# Designing a minibinder against ribosome hibernation promoting factor

The target is ribosome hibernation promoting factor from Candidatus Kinetoplastibacterium, or possibly one domain of it.

Target sequence: MNLNIIGRNVEITAAMQEYISKKLSNTLLRIEDELYASVAVYIEHKQHNIEINIRHINKTILHCKSSDTNLYDAIDDLSEKVERQLIKLKEKEKEKYF

Starting binder, 72 residues: SMEELINKYMALSKELYKLAYKLGSKELNGQVEAISEQVEEAMDNGDEEEISKLLEIMEKMAEAAKKALAAQ

In silico complex, binder last:
């Protein structure tokens, strides 16, 4: 899994990078395909915002965003959203075979 | 290969956002965001030639930003 973490108007600290990587890698490691993930962190309207774009080589798979006054809570919420969306995508693919 | 292009894009975008932050340049930050959208659209179209062209522009942006930062 290839994970890129950027800060648009914030500095990405080692602690932030480690936490984001740990939470998302656990979610994404269950997928057989090679995935590329781009994470952007920024502050807007006194909220910590975190976005992720996940893709295969040739197609965007999903895009999620979370906001919270606490960055680590926003990261946790994002991770849960990503997991739910990936499960939905797998269920949709399974239904096409039936 | 598309894999090589995607990896190069991810590295360049990360570097450019860091440079924009260190420079305090909202203009560069916006330019990185705009060109990143174009690269991602080209990726969805499988247009490797367009991706390579855009990445060359990003490389030049990074070189200019590094020179600007060194001049501070």
């Amino acid at each position: 899994m290839n994970l890129n973490i950027i800060g648009r108007n914030v500095e990405i600290t080692a602690a932030m990078q480690e936490y984001i990587s740990k939470k998302l890698s656990n979610t994404l490691l269950r997928i057989e395909d090679e995935l590329y993930a781009s994470v952007a962190v920024y502050i807007e309207h006194k909220q910590h915002n975190i976005e992720i774009n996940i893709r295969h080589i040739n197609k965007t798979i999903l895009h999620c965003k979370s906001s919270d006054t606490n960055l680590y809570d926003a990261i946790d919420d994002l991770s849960e959203k990503v997991e739910r969306q990936l499960i939905k995508l797998k269920e949709k693919e399974k239904e096409k075979y039936f | 290969s598309m894999e090589e292009l995607i990896n190069k894009y991810m590295a360049l975008s990360k570097e450019l956002y860091k440079l924009a932050y260190k420079l305090g340049s909202k203009e560069l930050n916006g330019q990185v965001e705009a060109i990143s959208e174009q690269v991602e659209e080209a990726m969805d179209n499988g247009d490797e030639e367009e991706i390579s062209k855009l990445l060359e522009i990003m490389e030049k942006m990074a070189e200019a930003a590094k020179k600007a930062l060194a001049a501070q």

The site spans the target's strand residues Asn2, Asn4 to Arg8, Tyr36 to Ser38, Arg55, Lys59 and Thr60, and loop residues Asn9 to Glu11, Ile57 and Asn58. The binder meets it with two helices. All structures and effects on binding here come from computational prediction, not laboratory measurement.

Each mutant is made from the incumbent, the best design so far, and compared with it. Replacements are always in the binder.

## Glu3Lys + Glu40Thr

Q: Glu3, on helix 1, grazes the target's Tyr36 and Ile57. Glu40, on helix 2, grazes its Arg55. What follows Glu3Lys + Glu40Thr?

A: Predicted binding is improved, and both replacements are kept. Lys3 forms a salt bridge with the target's Glu34 and lies against its Ile57, while Thr40 remains peripheral. The new charge pairing may help, but neither replacement is tested alone.

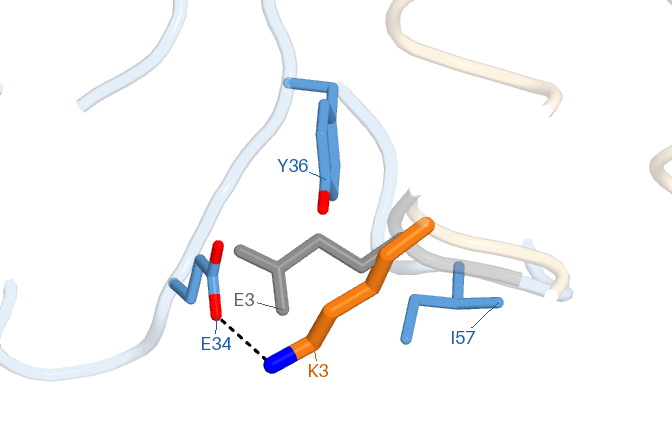
Glu3Lys beside the target's Glu34, Tyr36 and Ile57, with the old side chain gray, the new one orange and target residues blue. Dashes in these pictures mark polar contacts in a single prediction; the text counts only contacts that most of the models share.

## Asn7Tyr + Asn29Tyr

Q: Asn7, on helix 1, brushes the target's Asn2 and Tyr36. Asn29, on helix 2, hydrogen-bonds to the backbone of its Arg8. How does Asn7Tyr + Asn29Tyr fare?

A: The predicted loss is large, and the incumbent stays. The mutant cannot be placed reliably on the target. Either bulky ring might be hard to accommodate.

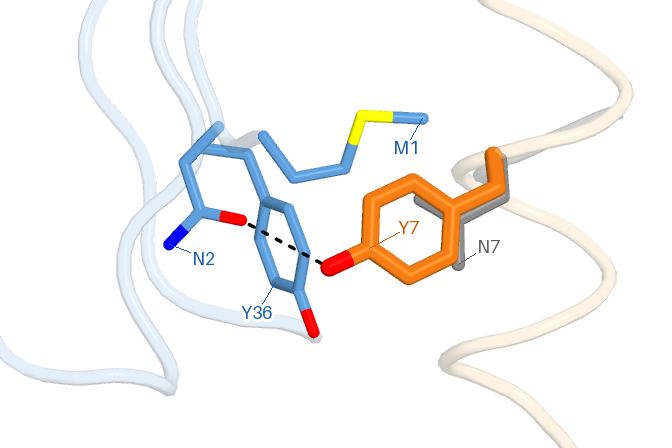
Asn7Tyr with the target's Met1, Asn2 and Tyr36.

## Lys14Gln + Met43Leu

Q: Lys14, on helix 1, rests on the target's Ile6, and Met43, on helix 2, on its Arg55. What does Lys14Gln + Met43Leu do?

A: It is predicted to strengthen binding and becomes the incumbent. Both contacts survive, and Gln14 adds a hydrogen bond to the backbone of the target's Ile5, although binder Ser13 loses one to the target's Asn4. An amide plausibly suits exposed strand backbone, but the credit belongs to the pair.

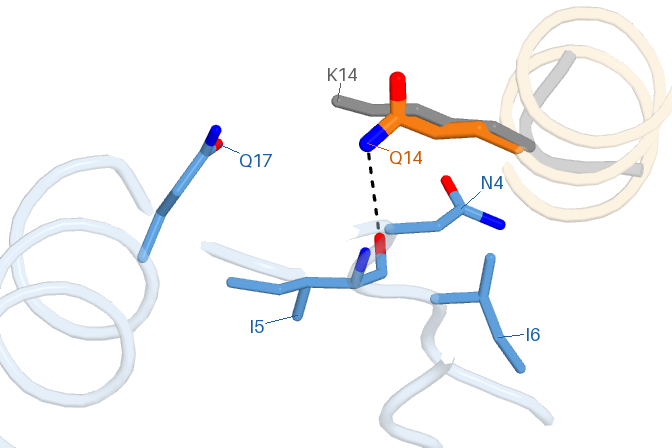
Lys14Gln with the target's Asn4, Ile5, Ile6 and Gln17.

## Asn29Tyr

Q: Asn29 still hydrogen-bonds to the backbone of the target's Arg8. What is the effect of Asn29Tyr alone?

A: Predicted binding is sharply reduced, so Asn29 stays. Tyrosine leans on the target's Arg8 without that bond, and binder Gln14 loses contact with the target's Ile6. The ring may be too bulky here, which could also account for the earlier double tyrosine result.

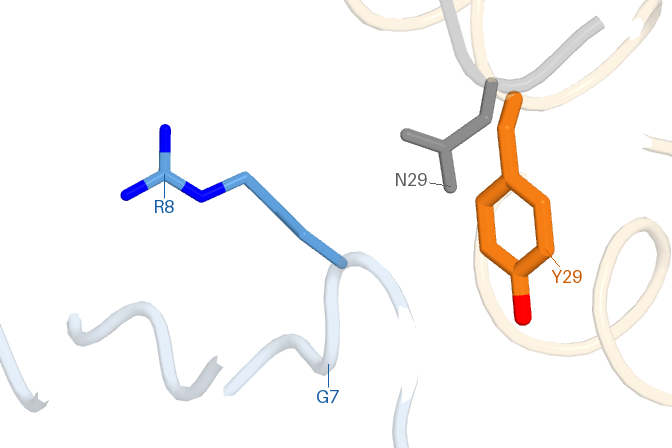
Asn29Tyr with the target's Gly7 and Arg8.

## Lys3Asp + Glu33Arg

Q: Lys3 pairs with the target's Glu34 and contacts its Ile57. Glu33, on helix 2, now only skims the target's Arg8. What comes of Lys3Asp + Glu33Arg?

A: The mutant comes out far behind in the prediction, with no dependable bound arrangement, and is discarded. Each replacement would put like charges near each other, so repulsion at either place is a reasonable inference.

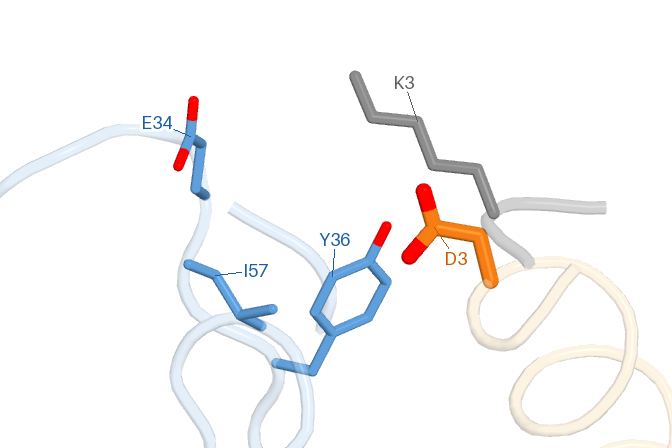
Lys3Asp with the target's Glu34, Tyr36 and Ile57.

## Asn7Leu

Q: Asn7 makes only glancing contact with the target's Asn2 and Tyr36. How does Asn7Leu compare?

A: It brings a predicted gain and is carried forward. Leu7 packs against both residues, and its nonpolar side chain probably covers the tyrosine ring better than a short amide does. Meanwhile, binder Gln14 rests on the target's Asn4 rather than its Ile6, and binder Ile6 leaves the target's Ile57.

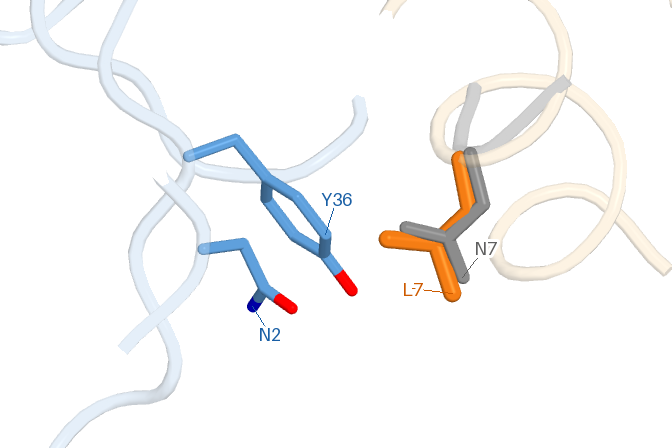
Asn7Leu with the target's Asn2 and Tyr36.

## Tyr21Arg

Q: Tyr21, on helix 1, lies across the target's Asn9, Val10 and Glu11. What happens with Tyr21Arg?

A: It is predicted to weaken binding greatly, so Tyr21 remains. Arginine hydrogen-bonds to the backbone of the target's Gly7 and Val10 and still touches its Val10 and Glu11, but not Asn9. Further polar contacts appear elsewhere. These apparently cannot replace a broad ring resting on the loop.

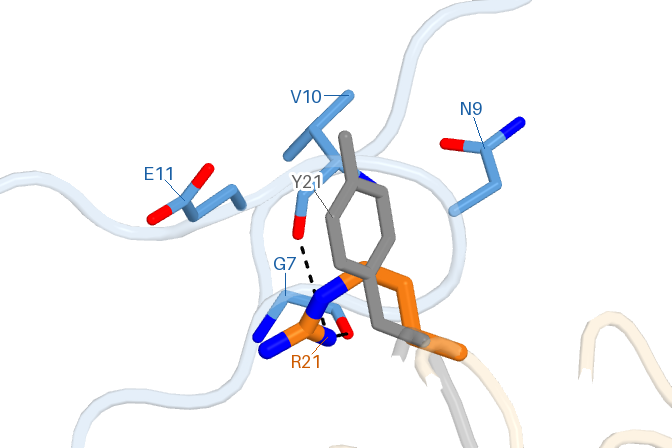
Tyr21Arg with the target's Gly7, Asn9, Val10 and Glu11.

## Tyr17Lys + Leu43Arg

Q: Tyr17, on helix 1, covers the target's Ile6 and Arg8, while Leu43 meets its Arg55. Where does Tyr17Lys + Leu43Arg land?

A: It lands far behind the incumbent in the prediction and is dropped. No trustworthy complex emerges. Both replacements exchange a packing side chain for a positive charge near a target arginine, and either could be responsible.

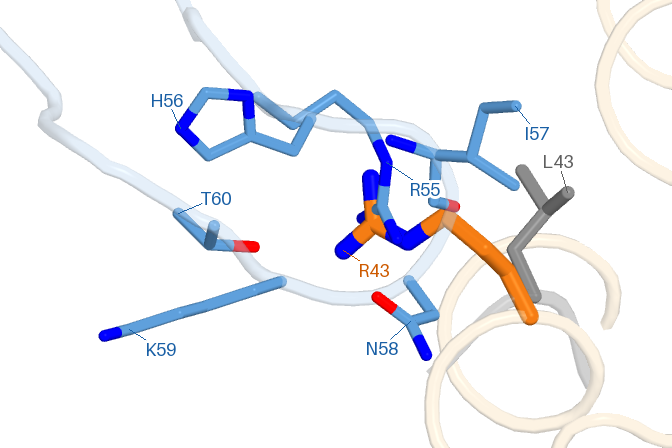
Leu43Arg, laid onto the earlier design's pose, with the target's Arg55 through Thr60.

## Met2Arg + Met10Phe + Leu23Ile

Q: On helix 1, Met2 touches the target's Ile57. Met10 contacts its Asn2, Leu3, Asn4 and Tyr36, with a backbone hydrogen bond to Asn4. Leu23 has no lasting target contact. What does Met2Arg + Met10Phe + Leu23Ile yield?

A: The trio is predicted to boost binding and becomes the incumbent. Arg2 retains the target's Ile57 and hydrogen-bonds to its Asn58. Phe10 gives up the Leu3 contact and the hydrogen bond but spans the target's Asn2, Asn4, Tyr36, Ala37 and Ser38. Ile23 stays outside the interface. Wider coverage of the strands may help, though this mutant cannot apportion the credit.

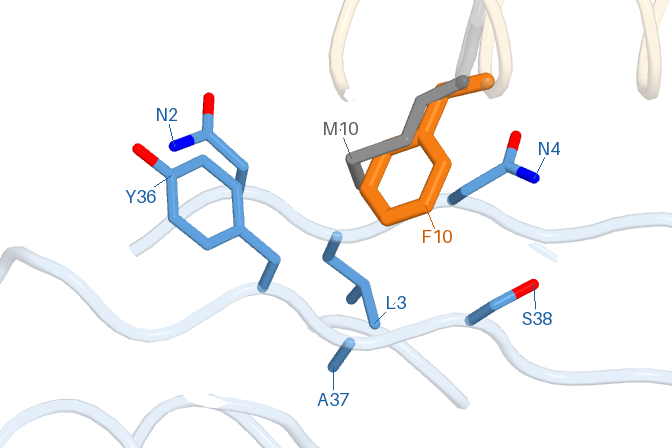
Met10Phe with the target's Asn2, Leu3, Asn4, Tyr36, Ala37 and Ser38.

## Phe10Leu

Q: Phe10 bridges the target strands carrying Asn2 and Asn4 on one side and Tyr36 to Ser38 on the other. What does Phe10Leu change?

A: Predicted binding is greatly diminished, and Phe10 is retained. Leucine makes a backbone hydrogen bond to the target's Asn4 but packs only against that residue and Tyr36. Being hydrophobic seems insufficient here without the reach to cover the patch.

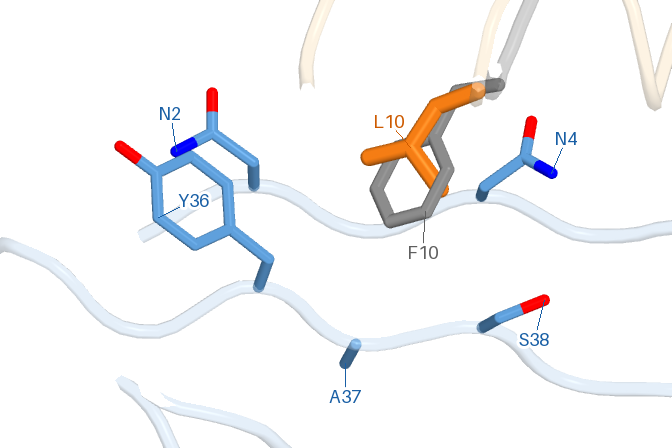
Phe10Leu with the target's Asn2, Asn4, Tyr36, Ala37 and Ser38.

## Arg2Gly + Asn29Gln + Glu33Ala

Q: Arg2 engages the target's Ile57 and Asn58, Asn29 now rests on its Asn9, and Glu33 packs and forms a salt bridge with its Arg8. What follows Arg2Gly + Asn29Gln + Glu33Ala?

A: Predicted binding is essentially unchanged, and the incumbent holds. Gly2 scarcely reaches the target, and Ala33 has no stable contact. Gln29 lies against the target's Arg8 and Asn9 and hydrogen-bonds to the Arg8 backbone. Either the lost contacts matter little or glutamine compensates.

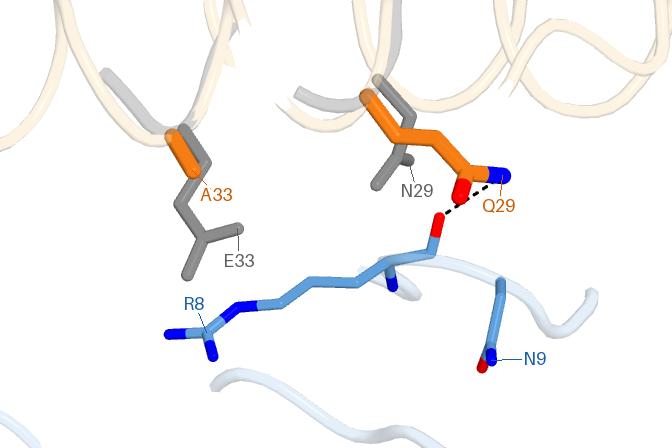
Asn29Gln and Glu33Ala with the target's Arg8 and Asn9.

## Asp44Asn

Q: Asp44, on helix 2, forms a salt bridge with the target's Arg55 and hydrogen-bonds to the side chain and backbone of its Thr60. How does Asp44Asn fare?

A: There is a predicted loss, so Asp44 stays. Asparagine hydrogen-bonds to both target residues but lacks the salt bridge and the backbone bond. Since the side chains are similar in shape, the negative charge probably matters.

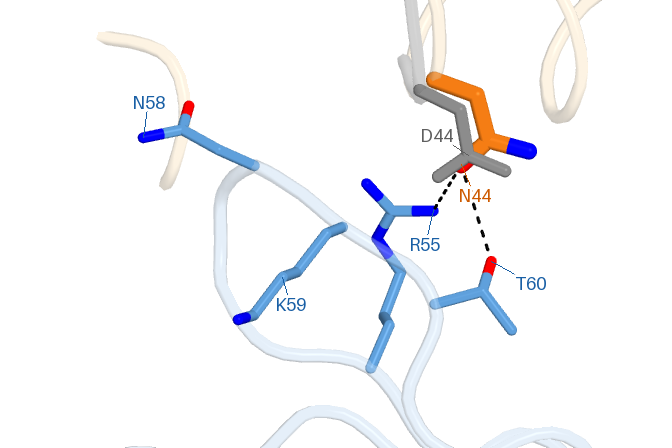
Asp44Asn with the target's Arg55, Asn58, Lys59 and Thr60.

## Arg2Met + Phe10Val + Tyr17Gln

Q: Arg2 meets the target's Ile57 and Asn58, Phe10 its strands around Asn4 and Tyr36, and Tyr17 its Ile6 and Arg8. What results from Arg2Met + Phe10Val + Tyr17Gln?

A: Predicted binding falls steeply, and the mutant is set aside. Its position on the target is uncertain. Earlier designs carry Met2, so removing the two rings is the likelier cause, consistent with Phe10Leu.

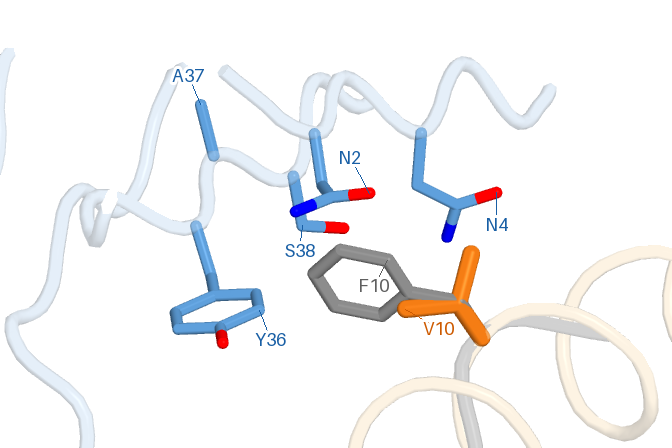
Phe10Val, laid onto the earlier design's pose, with the target's Asn2, Asn4, Tyr36, Ala37 and Ser38.

## Leu7Gln + Ser13Asn + Asp44Ala

Q: Leu7 packs against the target's Asn2 and Tyr36, Ser13 on helix 1 brushes its Asn4 and Ile6, and Asp44 holds its Arg55 and Thr60. What does Leu7Gln + Ser13Asn + Asp44Ala do?

A: It is predicted to weaken binding severely and is not kept. The binder shifts. Asn13 hydrogen-bonds to the target's Asn4, but Gln7 only skims its Asn2, and Ala44 its Ile57 and Asn58. Losing both leucine's packing and aspartate's charge may explain the result, in line with the single replacements at those positions.

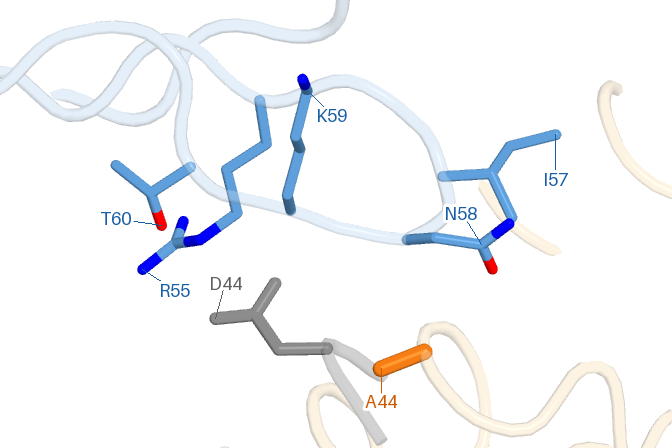
Asp44Ala with the target's Arg55, Ile57, Asn58, Lys59 and Thr60.

## Leu7Lys + Ser13Asp

Q: Leu7 sits against the target's Asn2 and Tyr36, and Ser13 lightly touches its Asn4 and Ile6. How does Leu7Lys + Ser13Asp compare?

A: A large predicted loss leaves the incumbent in place. The mutant has no convincing binding position. Burying either charge against these uncharged target residues could be costly.

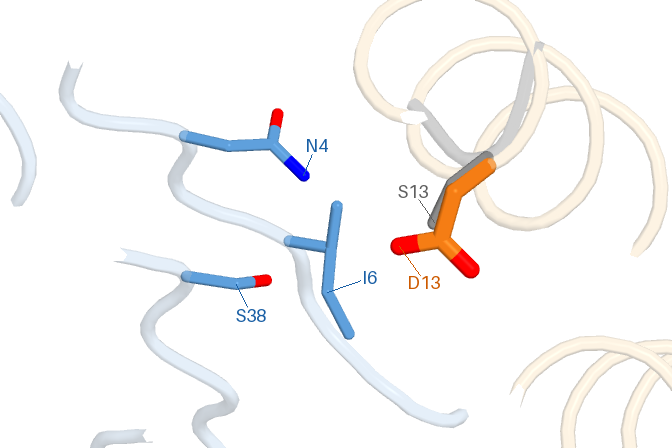
Ser13Asp, laid onto the earlier design's pose, with the target's Asn4, Ile6 and Ser38.

## Glu33Pro

Q: Glu33 lies against the target's Arg8 and pairs with its charge. What is the effect of Glu33Pro?

A: Predicted binding is reduced, so Glu33 remains. Proline makes no lasting target contact. Neither does alanine in the earlier mutant with unchanged predicted binding, so proline may add a cost by distorting helix 2.

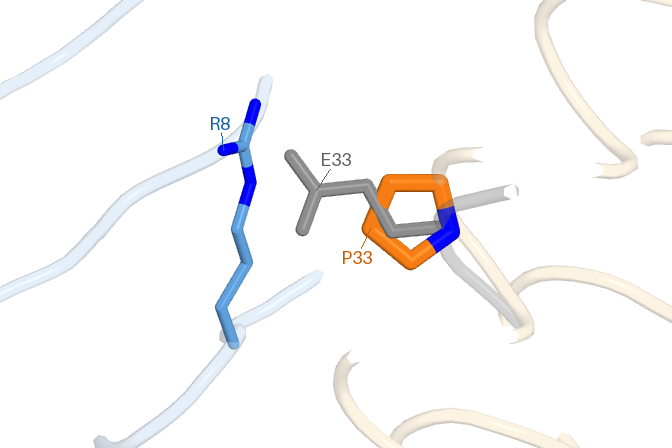
Glu33Pro with the target's Arg8.

## What the target wants from a binder

The best design overall combines Met2Arg, Glu3Lys, Asn7Leu, Met10Phe, Lys14Gln, Leu23Ile, Glu40Thr and Met43Leu. It comes out far ahead of the start in the prediction, with a confidently modelled interface.

Final sequence: SRKELILKYFALSQELYKLAYKIGSKELNGQVEAISEQVTEALDNGDEEEISKLLEIMEKMAEAAKKALAAQ

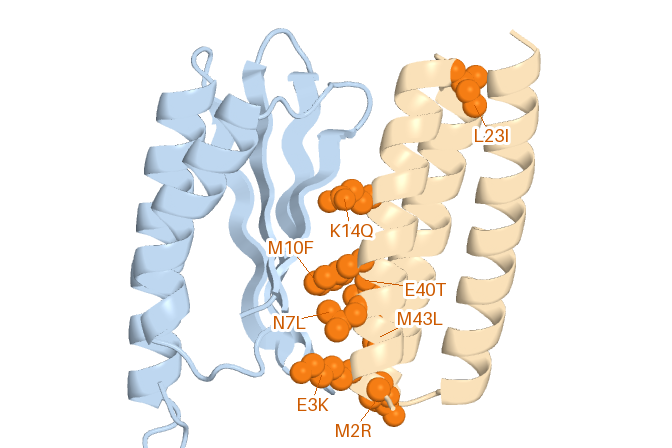
The final complex, with the target pale blue, the binder pale orange and side chains that differ from the start as orange spheres.

On helix 1, the predictions favor broad packing: leucine at binder position 7 against the target's Tyr36, phenylalanine at 10 across the strands, and tyrosine at 21 over the Asn9 to Glu11 loop. On helix 2, they favor aspartate at 44, facing the target's Arg55 and Thr60. Single replacements support each choice.

Binder Lys3, Gln14, Tyr17 and Leu43 also belong to the favored interface, but their evidence comes only from combined replacements. Binder Arg2 and Glu33 appear more negotiable, and position 29 seems to accept either asparagine or glutamine.

The predictions argue against shrinking binder position 10, putting arginine at 21 or tyrosine at 29, neutralizing 44, and placing proline at 33. Less directly, they discourage positive charges facing the target's Arg8 or Arg55, and new charges beside its uncharged strand residues. Added hydrogen bonds do not appear to make up for lost aromatic packing.